# Side-chain changes in a minibinder for Pam3 gp18

The target was the cyanophage baseplate Pam3 plug gp18 domain-containing protein.

Target sequence: MSTIYVELPLFTDAKYRYGLALEGQSWQFTFYWNTRCSQWHMDLRMEDQTPVVLGYALVPQYPMMVDYNLEDIGLTGYFILLPINATISNKITEESDIMPEFFSLFYVYNVED

Starting binder sequence: SKPYVFGLPKEDLIKMIQKAREEGEKATQISKEEFERMVKEYDVVVILLPVKDKDGNSYNRFLVFDKKGNILAQLLEKQ

Here is the predicted structure of the unmutated complex.
């Protein structure tokens, strides 16, 4: 059983959107900094903009969205935020540029034999 | 079944991602058919990184690793 890690690029813009192919389908991602709670949020939509998960708070080193039953729409994996160059992983909420600068976001899934 | 567990400890994965970014371009290039065969027939780890060439064209670089963290191959595919 092989495991695939797909990077979702992160930027320091306060809000941005892009499309990305995951598991044979195109998806739309929106990222924004929420100043009220000092957290980054991610929206996941289908290519046609149909909402799937909106306003998900990004937390480090946690398998995100695993409980959302996304396998029904073709996403069998999960999202994880990894501290690639972070010596300050616990400070992700202090400034909006910490997450994009010191972390990398991945979508992770397995390929069965 | 939908496992929550990674195939690797977090520290090993972070090292593999760093290695993919730093050394991946020099890895042996393989065909898409060989890539698909490796993923299906062996227990490999694949790290897919979006990259751009000097002209701004977007590609996906698929870095194939063994479970020990050695780079086996790369596939470069236009997005």
């Amino acid at each position: 059983m092989s495991t695939i890690y797909v990077e979702l690029p992160l930027f320091t813009d306060a809000k941005y959107r892009y499309g990305l192919a995951l598991e044979g389908q195109s998806w739309q991602f929106t990222f924004y900094w929420n100043t009220r709670c000092s957290q980054w949020h991610m929206d996941l939509r289908m290519e046609d903009q149909t909402p799937v998960v909106l306003g998900y708070a990004l937390v480090p080193q946690y398998p995100m969205m695993v409980d959302y039953n996304l396998e029904d729409i073709g996403l069998t994996g999960y999202f994880i935020l990894l501290p690639i160059n972070a010596t300050i992983s616990n400070k992700i909420t202090e400034e909006s540029d910490i997450m994009p600068e010191f972390f990398s976001l991945f979508y992770v899934y397995n390929v069965e034999d | 079944s939908k496992p929550y567990v990674f195939g690797l400890p977090k520290e090993d994965l972070i090292k593999m991602i760093q290695k993919a970014r730093e050394e991946g371009e020099k890895a042996t290039q393989i065909s898409k058919e060989e890539f698909e065969r490796m993923v299906k027939e062996y227990d490999v780890v694949v790290i897919l990184l979006p990259v751009k060439d000097k002209d701004g064209n977007s590609y996906n670089r698929f870095l194939v690793f063994d479970k020990k963290g050695n780079i086996l191959a790369q596939l470069l595919e236009k997005q």

All structures here were computed, as was every verdict on whether a change helped, hurt or preserved binding; nothing was measured.

## The first helix and the target's E7

The first variant made the change R21E in the starting design, which served as the initial baseline. From the binder's first helix, R21 formed a salt bridge with target E7 and a hydrogen bond with target S104. The change was expected to reduce affinity and was dropped. Glutamate kept no lasting contact with the target, probably because it is shorter than arginine and carries the same charge as E7.

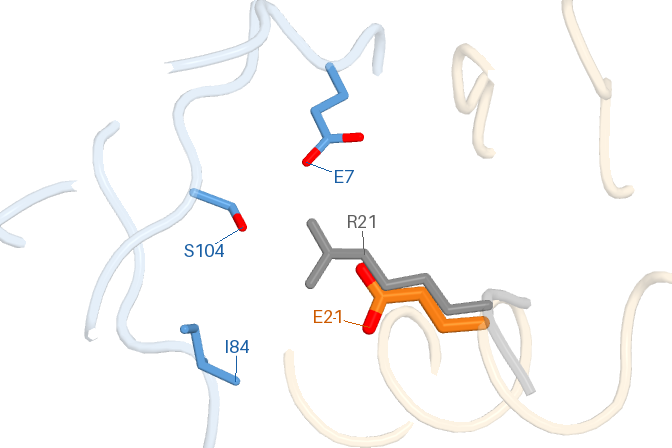
R21E near target E7, I84 and S104, with the old side chain in gray, the new one in orange and target residues in blue. Throughout, dashed lines are the polar contacts of just the one model drawn; the text goes by what most predictions agree on, which may be fewer bonds.

## The first strand and the N-terminal loop

I47D put an acid into the binder's first strand, where isoleucine had only grazed target Y5 and F106. This variant ranked far worse than the baseline, and no reliable bound arrangement emerged. Binder residues on either side of position 47 paired their backbones with a target strand, so a charge here may have been shut away from water without a partner.

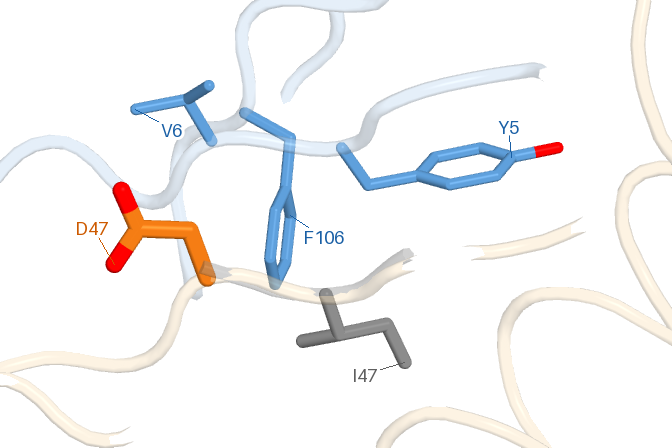
I47D beside target Y5, V6 and F106.

In the binder's N-terminal loop, G7V added a branched side chain to a glycine that lay just within reach of target Y5. The change was predicted to destabilize the complex, so glycine stayed. Valine brushed target T3, and binder V5 gained a contact with target P63. These contacts did not explain the loss, though the loop may need a backbone shape that glycine adopts more easily.

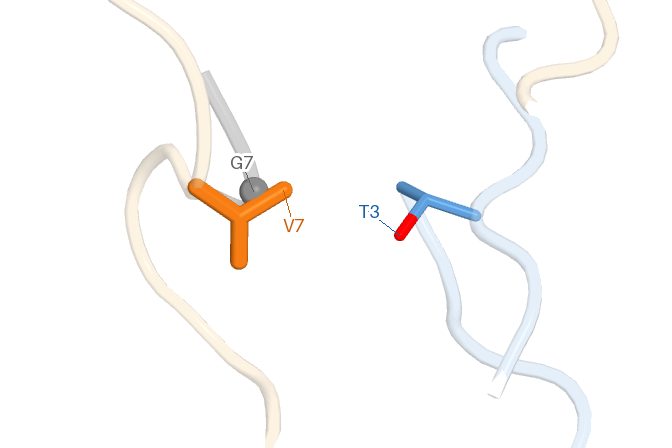
G7V with target T3.

I47R placed a long, positive side chain at the strand position where isoleucine lightly met target Y5 and F106. It ranked far worse, and the binder could not be placed on the target with confidence. Since both charges fared badly, the likely problem was putting any charge into a nonpolar setting, whether at the interface or within the binder's own fold.

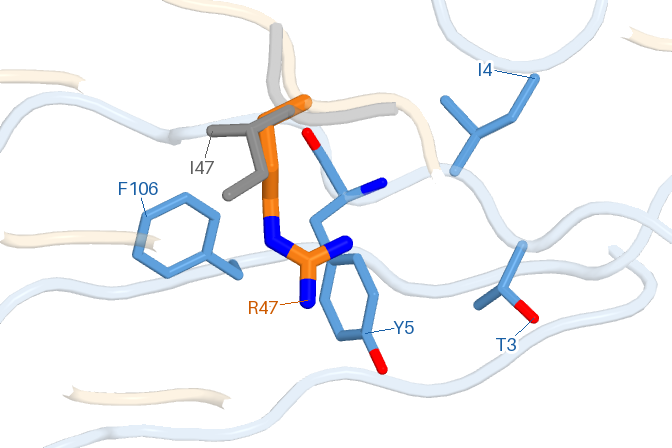
I47R laid onto the baseline's pose, with target T3, I4, Y5 and F106.

## Loops near the target's N-terminus

Y42S removed an aromatic ring from a binder loop residue whose backbone hydrogen-bonded to target S2. Predicted affinity was essentially unchanged, and the baseline kept tyrosine. Serine made the same bond, which suggests that the main chain did the work at this part of the interface.

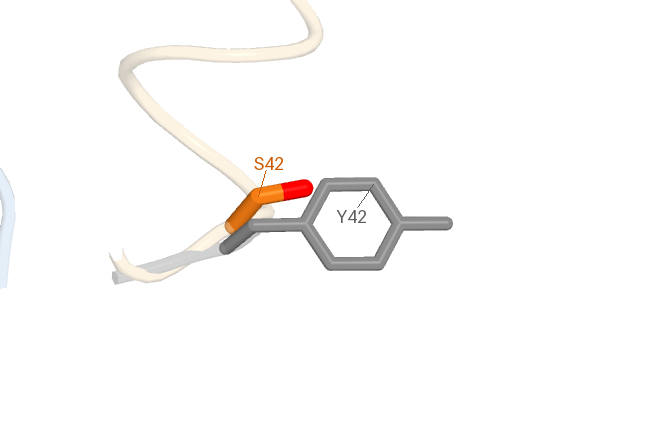
Y42S, with no target residue close enough to be drawn.

In another binder loop, K67L replaced a lysine that had only a glancing contact with target M1. The change was expected to enhance affinity, and it became part of the baseline. Leucine had no steady target partner, while binder I14 and I17 both lost contact with target I84. The contacts therefore offered no explanation for the gain.

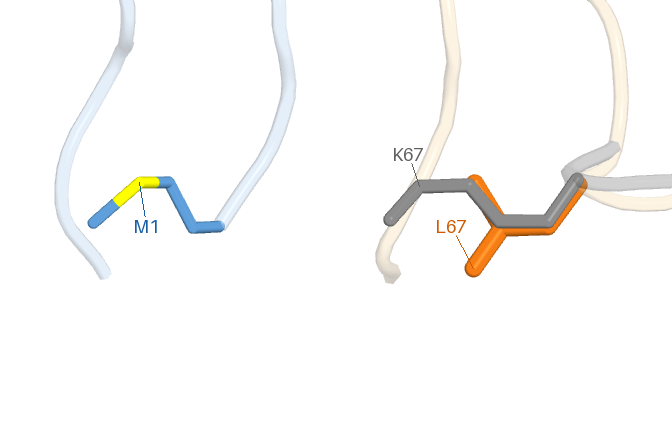
K67L near target M1.

## Helix and strand around the target's Y5

L13F enlarged a residue in the binder's first helix that rested against target Y5 and L82. It was predicted to destabilize the complex severely and was discarded. Phenylalanine reached the same partners, but other contacts shifted: binder I14 and I17 regained target I84, binder V5 met target N110, and binder L49 lost target F106. The rigid ring may have fitted poorly in a space suited to leucine, at a cost the added contacts could not repay.

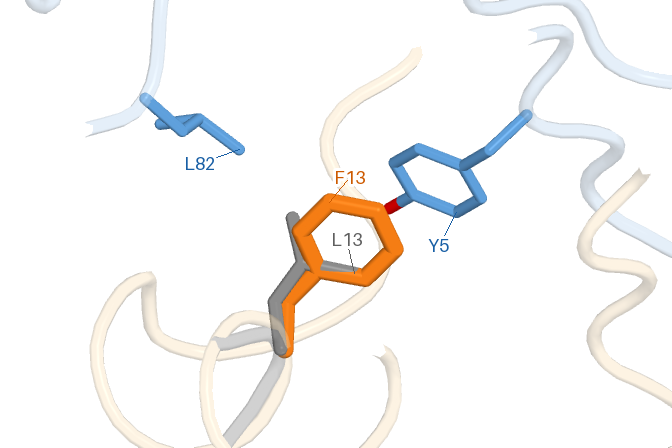
L13F against target Y5 and L82.

L48Q introduced a polar side chain into the binder's first strand. Leucine had lain against target V6, while its backbone hydrogen-bonded to the backbones of target Y5 and E7. The variant ranked better, so L48Q joined K67L in the baseline. Glutamine preserved all of these contacts, leaving the cause unclear. One possibility is that the position is partly exposed, letting glutamine's methylene groups cover V6 while its amide faces water.

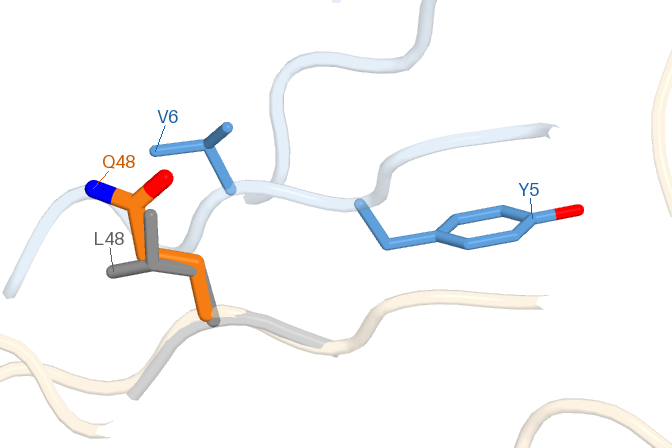
L48Q alongside target Y5 and V6.

On the same strand, V45I lengthened a valine that leaned on target Y5. Affinity was expected to hold steady, and the change was not kept. Isoleucine met the same ring, so its extra carbon apparently found room but no new partner.

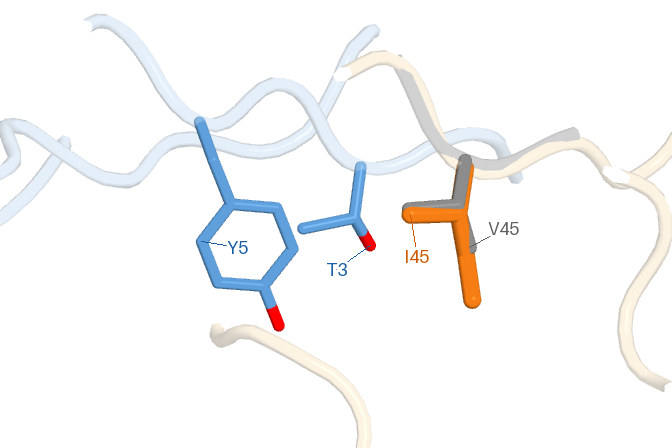
V45I with target T3 and Y5.

I47V trimmed the binder isoleucine that skimmed target Y5 and F106. This variant ranked level with the baseline, which stayed as it was. Valine retained both light contacts, and binder K2 picked up target V66. Taken with the aspartate and arginine variants, this suggested that nonpolar character mattered more at position 47 than exact size.

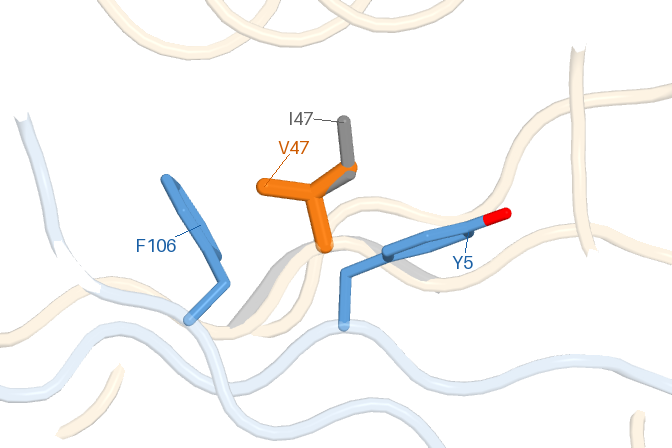
I47V next to target Y5 and F106.

## The second helix and the target's C-terminal strand

V39I altered the binder's second helix, where valine touched target V111 and made a backbone hydrogen bond to target S2. The predicted stability of the complex hardly moved, and valine was retained. Isoleucine made both interactions, and binder I47 settled against target Y5, evidently with little benefit.

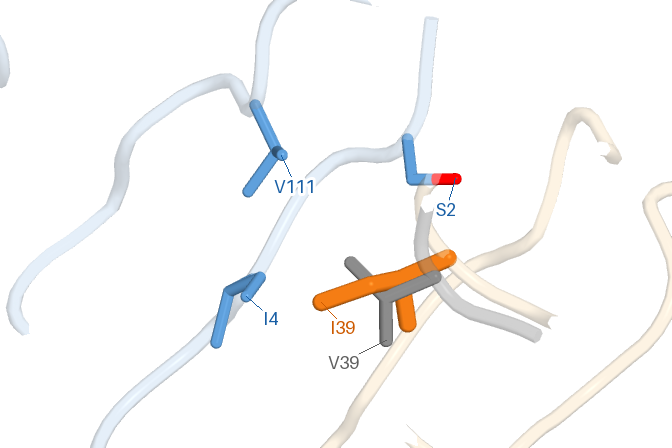
V39I among target S2, I4 and V111.

F6N swapped a ring for a small amide in the binder's N-terminal loop. F6 had touched target I80 in the starting design, but in the current baseline it lay against target T3, Y78, V108, Y109 and N110, with a backbone hydrogen bond to Y78. The variant ranked about the same and was set aside. Asparagine hydrogen-bonded to target T3 and N110 and still touched V108. Binder V5 traded target P63 and Y78 for I80, and target Y5 lost a hydrogen bond from binder L8 while gaining contact with binder I47. The new interactions may have offset the lost ones.

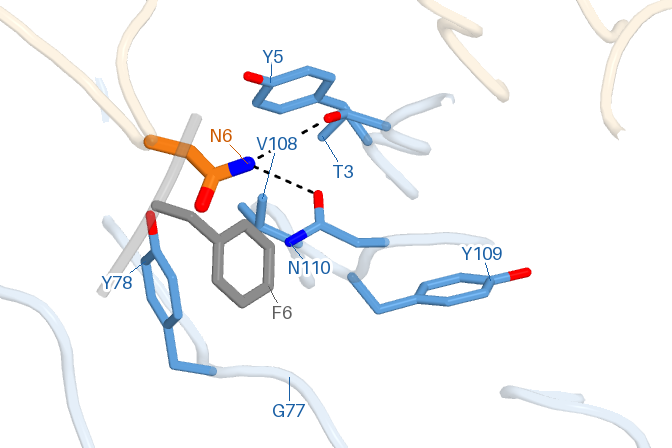
F6N with target residues including T3, Y78, V108 and N110.

## The paired strand and its neighboring loop

L49V shortened a residue in the binder's first strand that reached target E7 and F106. The change was expected to reduce affinity, so leucine remained. Valine lost F106 and scarcely reached E7. Meanwhile, binder I14 lost target N85 and binder I17 gained target I84. Leucine's length was probably needed to span the gap to the target's aromatic ring.

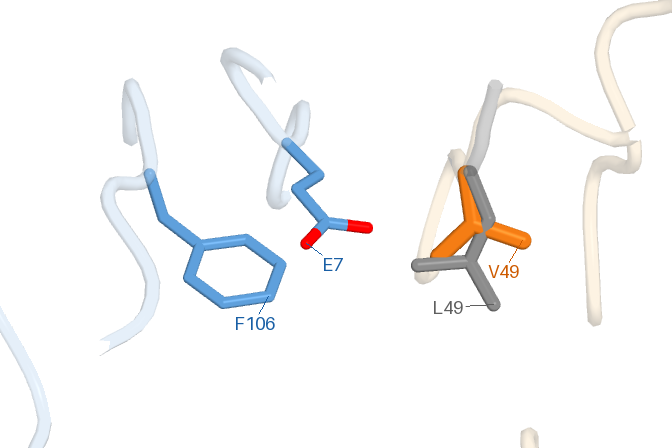
L49V near target E7 and F106.

F6G removed the binder loop side chain that contacted target T3, Y78, V108, Y109 and N110. The complex was predicted to be about as stable as before, and the baseline stood. Glycine's backbone hydrogen-bonded to target T3, Y5 and Y78. Binder V5 again moved to target I80 and added a backbone bond to target Y5, while binder L8 exchanged its bond to Y5 for a packing contact. The loop seemed to compensate by rearranging its main chain.

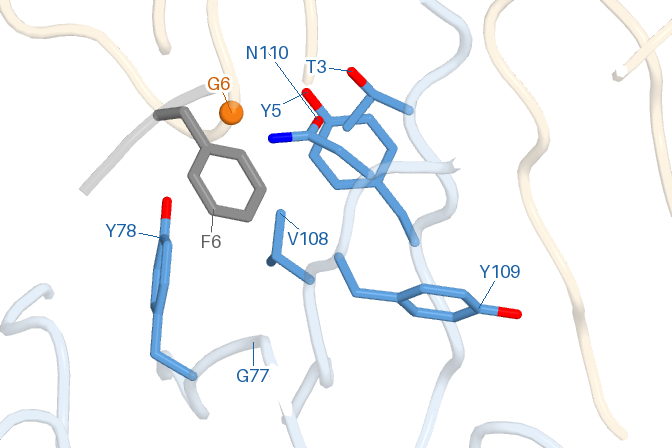
F6G with target residues including T3, Y5 and Y78.

V46I added a carbon in the binder's first strand, where valine sat against target I4 and paired its backbone with target T3 and Y5. Expected affinity stayed much the same, and the change was not adopted. Isoleucine reproduced those contacts, probably because both branched residues suit a strand and both can cover I4.

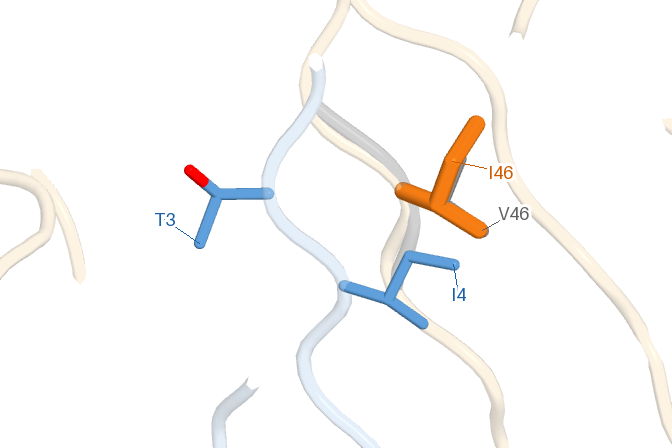
V46I beside target T3 and I4.

F6T put a small, branched, polar residue in place of the binder ring lying across target T3, Y78 and V108 through N110. It ranked on a par with the baseline and was not carried forward. Threonine made only faint contact with target Y5 and Y78. Elsewhere the shifts went both ways: binder Y4 gained target P63, for example, while binder L49 lost target F106. With asparagine, glycine and threonine all tolerated, the ring apparently contributed less than its broad footprint implied.

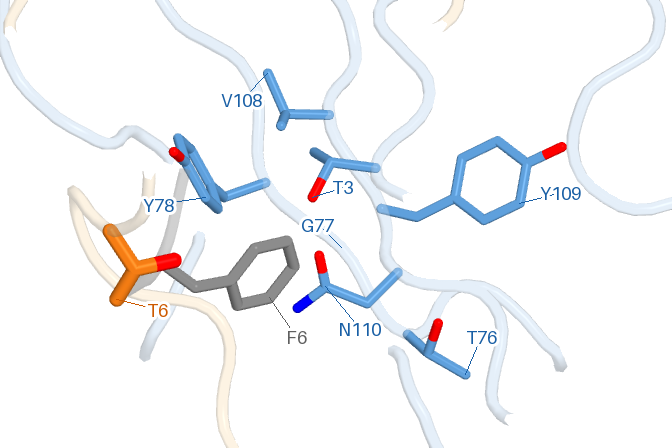
F6T with target residues including T3, Y78, V108 and Y109.

## The first helix and the target's Q61

K10Q removed a positive charge from the binder's first helix, where lysine rested against target Q61. The change was predicted to leave affinity about where it was, and lysine stayed. Glutamine kept Q61 and also reached target L82, suggesting that this contact did not depend on charge.

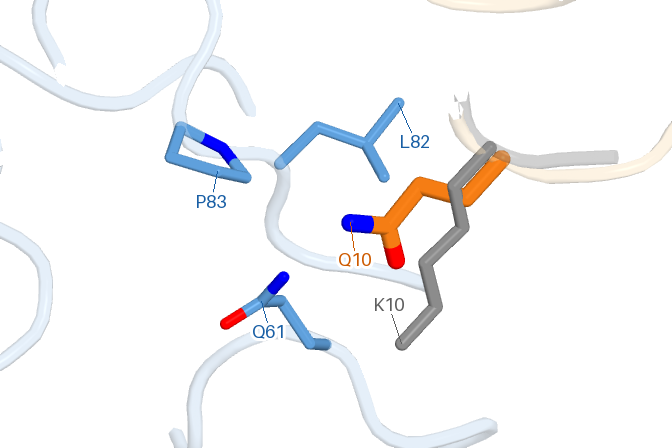
K10Q near target Q61, L82 and P83.

## The interface as a whole

The best design carried K67L and L48Q. It ranked far better than the start, and its interface was predicted with confidence.

Final binder sequence: SKPYVFGLPKEDLIKMIQKAREEGEKATQISKEEFERMVKEYDVVVIQLPVKDKDGNSYNRFLVFDLKGNILAQLLEKQ

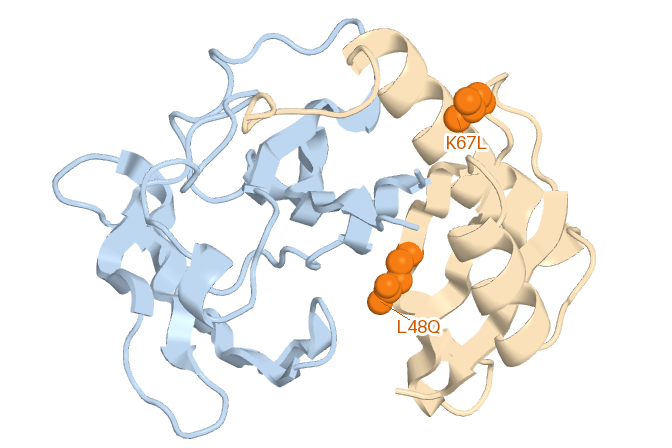
The final complex, with the target in pale blue, the binder in pale orange and the side chains changed by L48Q and K67L as orange spheres.

The predictions favored a binder that paired a strand with target T3, Y5 and E7 through the backbones of positions 44, 46 and 48. Along that binder strand, valine or isoleucine served at 45, 46 and 47, glutamine outranked leucine at 48, and leucine outranked the shorter valine at 49. On the binder's first helix, they favored leucine at 13 against target Y5 and L82, and a positive arginine at 21 opposite target E7. In the binder's loops, they preferred glycine to valine at 7 and leucine to lysine at 67, for reasons the contacts left open.

The binder changes to avoid were, above all, a charge at 47 or a bulky ring at 13, followed by an acid at 21 and valine at 7 or 49. Positions 6, 10, 39 and 42 accepted every replacement tried. The extent of a residue's contacts was a poor guide to its predicted importance: the binder's well-connected F6 was replaceable, while its lightly engaged I47 tolerated neither charge.